The target, a MarR family transcriptional regulator from Anaerococcus: MNDNILEDIVRKTKLHFYMSVFREFEDSDRPLSIEESMLLEVIDYLDRPSINDLVNFLHISQPNMSYKVNVLVKKGYVRKVKNNKDQRFLHVVLTEDYLSYKQKKKEFTKDAMTRAEEKLNQKEIENLYHSLYLVDGVLGEKLEEYLKDYKGK

The starting design, a 70-residue minibinder: SDLSEMSLEELFDRGYQLQAEMLEVVREIDESGGGEDSEELEERLDELMDQFMDVSDETVERKEEEWEAQ

Predicted starting complex, target first:
Amino acid sequence: MNDNILEDIVRKTKLHFYMSVFREFEDSDRPLSIEESMLLEVIDYLDRPSINDLVNFLHISQPNMSYKVNVLVKKGYVRKVKNNKDQRFLHVVLTEDYLSYKQKKKEFTKDAMTRAEEKLNQKEIENLYHSLYLVDGVLGEKLEEYLKDYKGK
Amino acid sequence: SDLSEMSLEELFDRGYQLQAEMLEVVREIDESGGGEDSEELEERLDELMDQFMDVSDETVERKEEEWEAQ
Repeated sequence: MNDNILEDIVRKTKLHFYMSVFREFEDSDRPLSIEESMLLEVIDYLDRPSINDLVNFLHISQPNMSYKVNVLVKKGYVRKVKNNKDQRFLHVVLTEDYLSYKQKKKEFTKDAMTRAEEKLNQKEIENLYHSLYLVDGVLGEKLEEYLKDYKGK
Repeated sequence: SDLSEMSLEELFDRGYQLQAEMLEVVREIDESGGGEDSEELEERLDELMDQFMDVSDETVERKEEEWEAQ
């Protein structure tokens, strides 16, 4: 029995992430580095973060974060917008170019689940989703604890 | 090896070769059932991943230079 099946799942999803980033090089004049692709994932997770939100989450200096975001703007994957409620800070918004890339990633995970479900009966499928929701919830709590421990400057 | 001496085509070929090797090691880890029996395989996978990331970074740098030269 594999005592750490979650680690194996994470390994395969991590490998898919790296391989898909590399594959985009052949079709794009604007390839993403692995570091840039990870920054986009954080921007997606935080949902329209300010530069300061990114600084606090990733522990990267404000000038360095601003530089990294500007590279993504130049590549067309994000835009900086001003929020009417918080005009002191620009917010980072994902573009259609990134959303197209994200859709390809969603297709990978959706296909994996569909193929797994084909091997299961209805009760087994219900149990699988229940277990995955529990794991997802715990991982979300872990990320929120990380964020609370590192509240913003 | 010296990635700076490789052509862009060679870098792509190397990257895809590394992907194939990583996928084979993953298959071997899966067949072993994980845990202690797979420690050497996991170290091999880490080595391949490091090499792949080096190739990927070099390839991106070359493509960015071409893009900025436009």

The site followed a target helix from charged Arg11 and Lys12 along a hydrophobic strip of Leu15, Tyr18, Met19, Phe22 and Phe25. It continued into the loop around Pro31 and reached Lys74 and Lys75. The binder covered it with two helices. All structures and effects described here are predictions from a model, and none was tested by experiment.

## Mutant 1: F12M

F12M left predicted binding essentially unchanged. In the binder's first helix, Phe12 had rested against target Phe22, Phe25 and Glu26, whereas methionine reached only Glu26. The ring's extra contacts therefore seemed dispensable, but with nothing gained, the starting design was retained.

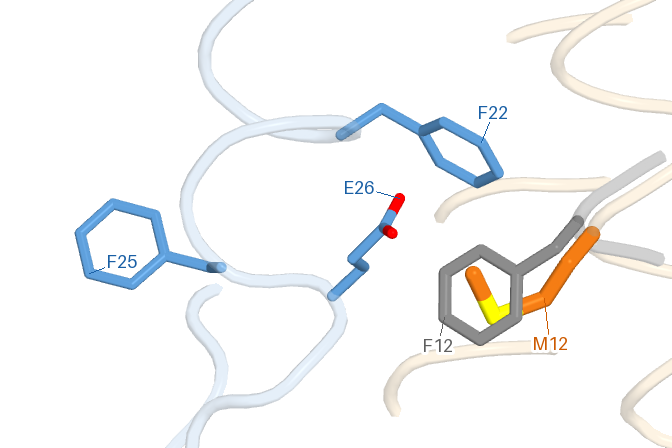
F12M near target Phe22, Phe25 and Glu26, with the old side chain gray, the new one orange and target residues blue. Only one of the repeated predictions is pictured each time, with dashes for its possible hydrogen bonds; the text goes by what most predictions agree on, which may be fewer bonds.

## Mutant 2: A20D

The A20D mutant scored level with the starting design and was set aside. Neither alanine nor aspartate made a lasting target contact from this first-helix position, which probably explains why the charge was tolerated.

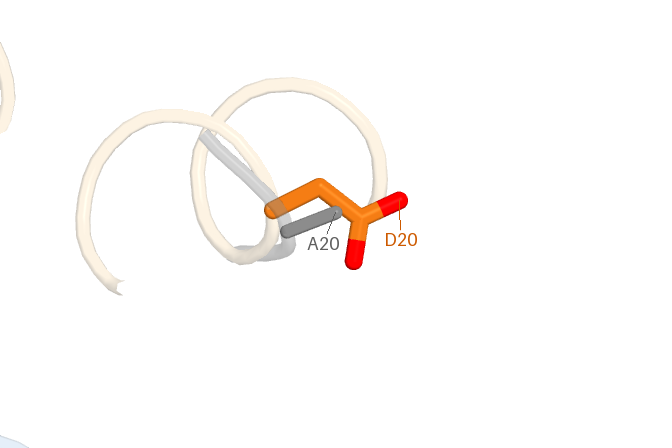
A20D, with no target residue close enough to show.

## Mutant 3: G15W

G15W reduced predicted binding and was discarded. Gly15, in the binder's first helix, had only grazed target Phe22, while tryptophan lay against it. The added contact does not explain the loss, although so large a ring may be hard to accommodate where the helices approach closely.

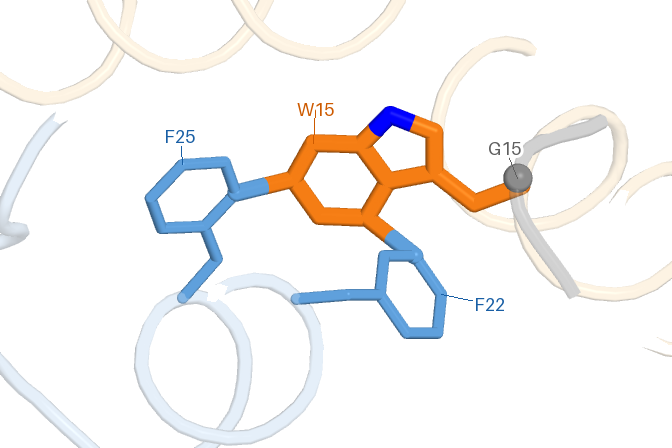
G15W beside target Phe22 and Phe25.

## Mutant 4: M22I

The predicted effect of M22I was neutral. Binder Met22 had touched target Met19, and the branched isoleucine reached target Leu15 as well. Either hydrophobic side chain appeared to suit this part of the strip, and methionine stayed.

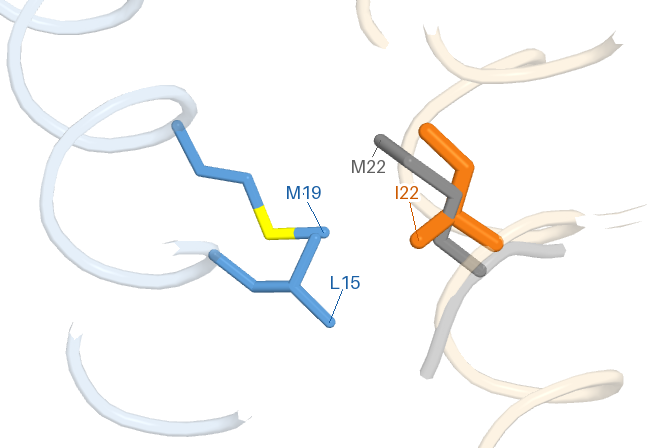
M22I with target Leu15 and Met19.

## Mutant 5: G33K

By the model, G33K was about as likely to bind as the starting design. The glycine, in a binder loop, had no regular partner on the target. Lysine formed a salt bridge with target Asp8 but also approached the positive Arg11, so attraction and repulsion may have cancelled. The substitution was not kept.

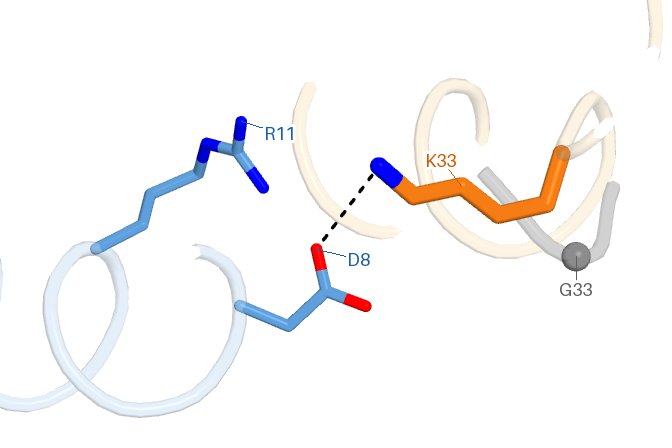
G33K near target Asp8 and Arg11.

## Mutant 6: V26D

V26D improved predicted binding. Val26, in the binder's first helix, had made only glancing contact with target Arg11, Lys12 and Leu15. Aspartate formed salt bridges with both basic residues and fitted against Lys12 and Leu15, suggesting that a polar group made better use of this charged end of the site.

Nearby, target Arg11 exchanged its salt bridge with binder Glu42 for one with Asp30, while binder Met22 and Met49 gained contacts with target Leu15 and Lys14, respectively. This mutant became the best design so far.

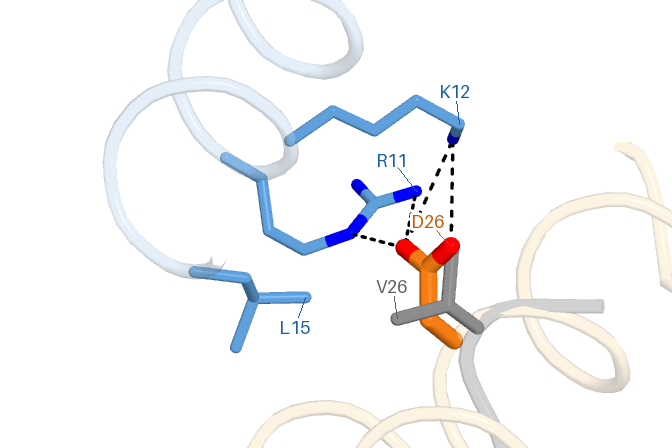
V26D among target Arg11, Lys12 and Leu15.

## Mutant 7: Q19M/D26N

Q19M/D26N scored above the V26D design and replaced it. In the binder's first helix, Gln19 had touched only target Met19, whereas methionine also reached Phe22. Binder Asn26 gave up the aspartate's salt bridges but hydrogen-bonded to target Arg11 and stayed against Leu15. Binder Ser56 and Val60 lost their packing with target Phe25.

A better hydrophobic match at position 19 is a plausible reason for the gain, but the substitutions were made together, so neither can be credited alone.

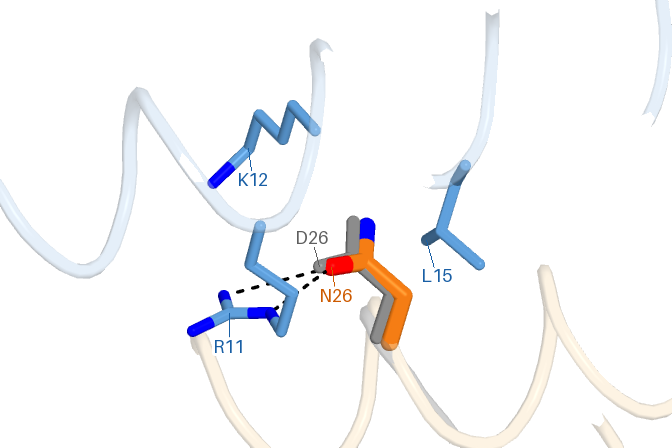
D26N with target Arg11, Lys12 and Leu15.

## Mutant 8: V60H

Adding V60H made the design more likely to bind, by the model. From the binder's second helix, Val60 had contacted target Pro31 and Ser33. Histidine kept these, added Phe25 and Leu32, and formed hydrogen bonds to Lys75 and the backbone of Pro31 and Ser33. Elsewhere, binder Met49 parted from target Lys14.

Loops often expose backbone groups that valine's side chain cannot satisfy, so a ring able both to pack and to hydrogen-bond probably fitted better. His60 joined Met19 and Asn26 in the best design so far.

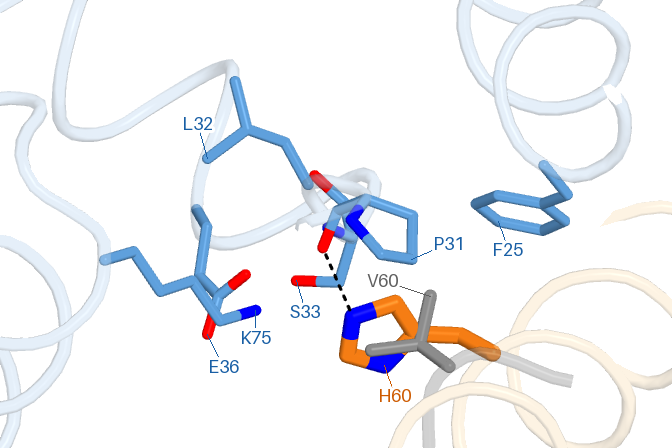
V60H with target Phe25, Pro31, Leu32, Ser33, Glu36 and Lys75.

## Mutant 9: N26L/S56A

With N26L/S56A, predicted binding was much the same, and neither substitution was adopted. Binder Leu26 leaned on target Lys12, losing asparagine's hydrogen bond to Arg11 and contact with Leu15. In the binder's second helix, Ser56 had skimmed target Phe22, Phe25 and Ile34, while alanine settled against Phe22. Salt bridges also rearranged elsewhere. The two substitutions may each have been neutral or may have offset one another.

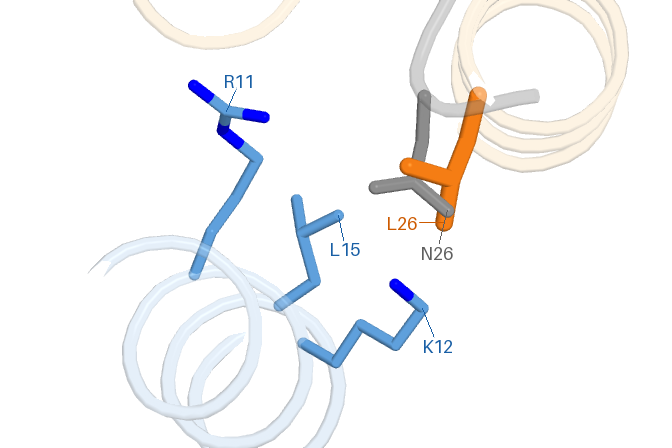
N26L beside target Arg11, Lys12 and Leu15.

## Mutant 10: S56E

S56E had a negative predicted effect and was dropped. Glutamate turned serine's faint contacts with target Phe22, Phe25 and Ile34 into firm ones and hydrogen-bonded to the Ile34 backbone. However, binder His60 lost its packing against target Pro31 and its hydrogen bond to Ser33, and binder Tyr16 lost contact with target Phe22. Placing a charge among hydrophobic residues and disturbing neighbors may have cost more than the new contacts returned.

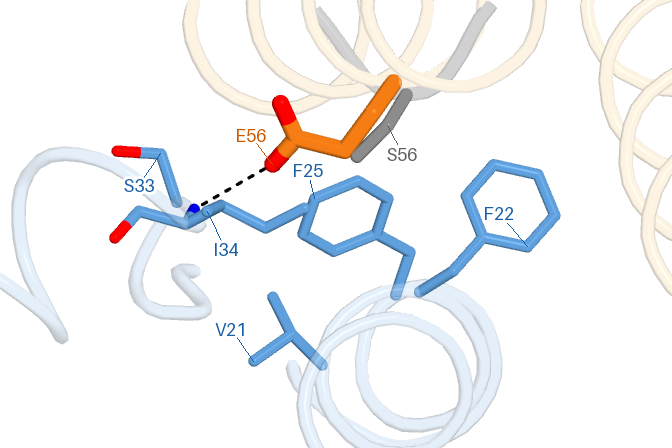
S56E among target Val21, Phe22, Phe25, Ser33 and Ile34.

## Mutant 11: M22F/T59W

M22F/T59W scored far below the best design so far and was rejected. Binder Met22 had lain against target Leu15, and Thr59, in the second helix, against target Phe22 and Phe25. The model could not place the mutant reliably, so its contacts could not be read. Crowding by one or both larger rings is a possible cause.

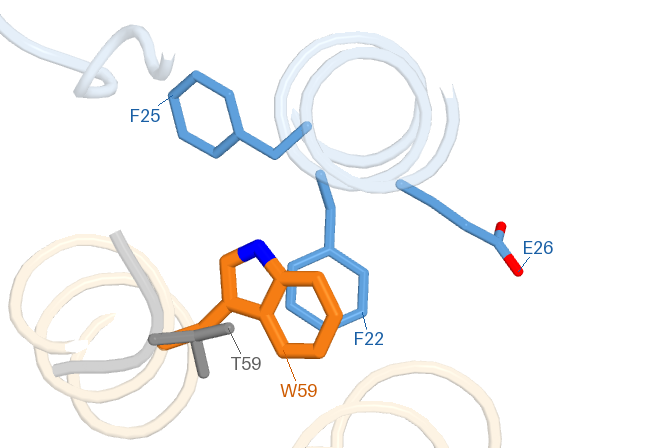
T59W near target Phe22, Phe25 and Glu26.

## Mutant 12: N26T

N26T made no appreciable difference to predicted binding, so asparagine remained. Threonine preserved the contact with target Leu15 but not the hydrogen bond to Arg11, whose salt bridge moved from binder Asp30 to Glu42. As with mutant 9, this suggested that the hydrogen bond was not essential.

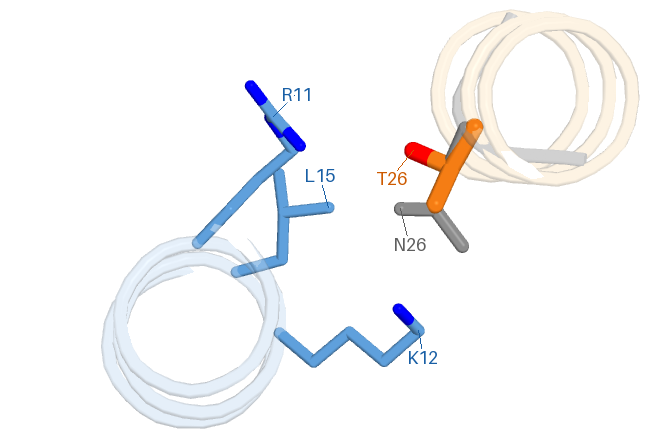
N26T with target Arg11, Lys12 and Leu15.

## Mutant 13: T59V

T59V scored on a par with the best design so far and was not carried forward. Valine, close to threonine in shape, maintained the contacts with target Phe22 and Phe25. Size and fit thus appeared to matter more here than the hydroxyl group.

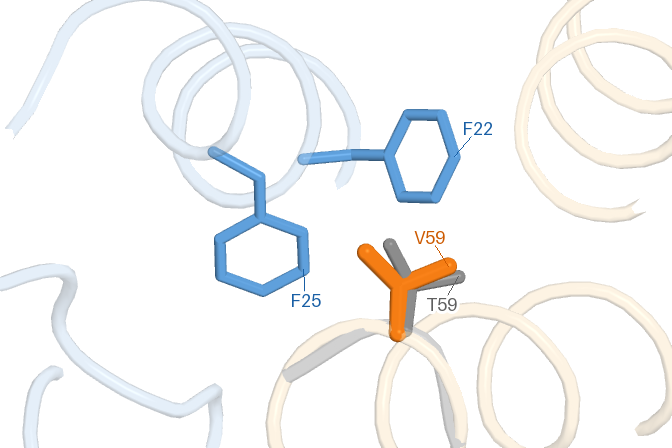
T59V beside target Phe22 and Phe25.

## Mutant 14: L45F

Predicted binding held steady with L45F. In the binder's second helix, Leu45 had rested on target Arg11, and phenylalanine extended to Leu15 too. Binder Asn26 meanwhile shifted from target Leu15 to Lys12, so the ring may simply have redistributed the packing. Leucine was retained.

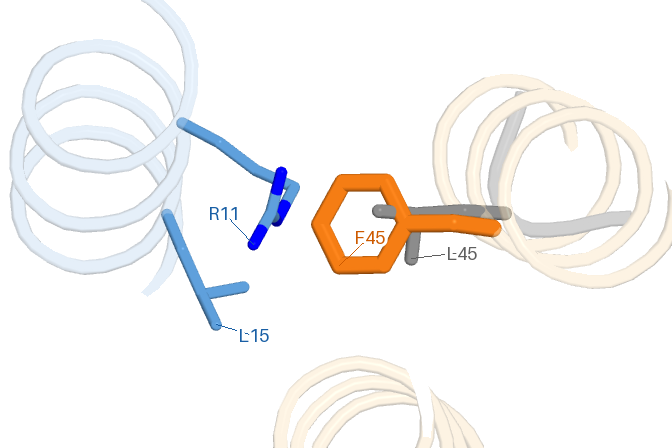
L45F near target Arg11 and Leu15.

## Mutant 15: L11F

L11F was neutral in its predicted effect and was left out. From this first-helix position, leucine and phenylalanine alike only brushed target Phe22. Although some contacts shifted elsewhere, the position seemed too peripheral for extra bulk to help.

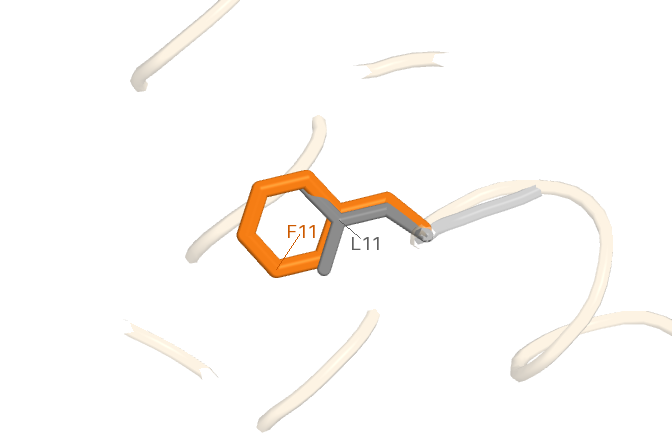
L11F, with no target residue near enough to be drawn.

## Mutant 16: T59G

The T59G mutant was less likely to bind, by the model, and threonine stayed. Glycine lost the contact with target Phe22 and scarcely reached Phe25, while binder Phe12 also lost touch with Phe22. Removing the side chain probably left a gap over these rings, and glycine may also have loosened the helix.

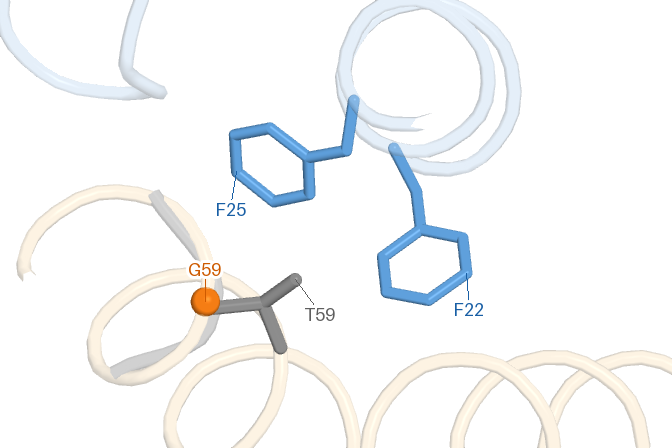
T59G with target Phe22 and Phe25.

## The resulting design

The best design overall was mutant 8, which carried Q19M/V26N/V60H and scored far above the start, with a confidently predicted interface.

Its sequence: SDLSEMSLEELFDRGYQLMAEMLEVNREIDESGGGEDSEELEERLDELMDQFMDVSDETHERKEEEWEAQ

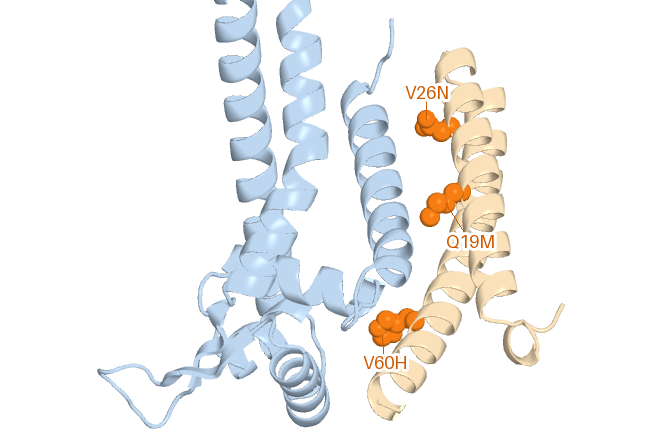
The whole complex, with the target pale blue, the binder pale orange and the Q19M/V26N/V60H side chains as orange spheres.

The predictions favored a binder that covered the target's hydrophobic strip with closely fitting side chains. Binder Phe12, Tyr16, Met19, Met22, Leu23, Met49, Phe52, Val55 and Thr59 supplied this surface. Position 59 was best served by a small branched residue, threonine or valine, while methionine at 19 was supported only as part of a pair.

At the ends of the site, the model favored polar chemistry. Histidine at binder position 60 combined packing with hydrogen bonds to the target loop. Opposite target Arg11 and Lys12, binder Asp30 provided salt bridges, and aspartate scored above valine at 26. Later designs did not need a charge at 26, accepting asparagine, threonine or, alongside S56A, leucine.

The predictions argued against tryptophan at binder position 15, glutamate at 56, glycine at 59, and large aromatic residues at 22 and 59 together. Around target Phe22 and Phe25 in particular, they favored filling the available space without adding excess bulk or charge.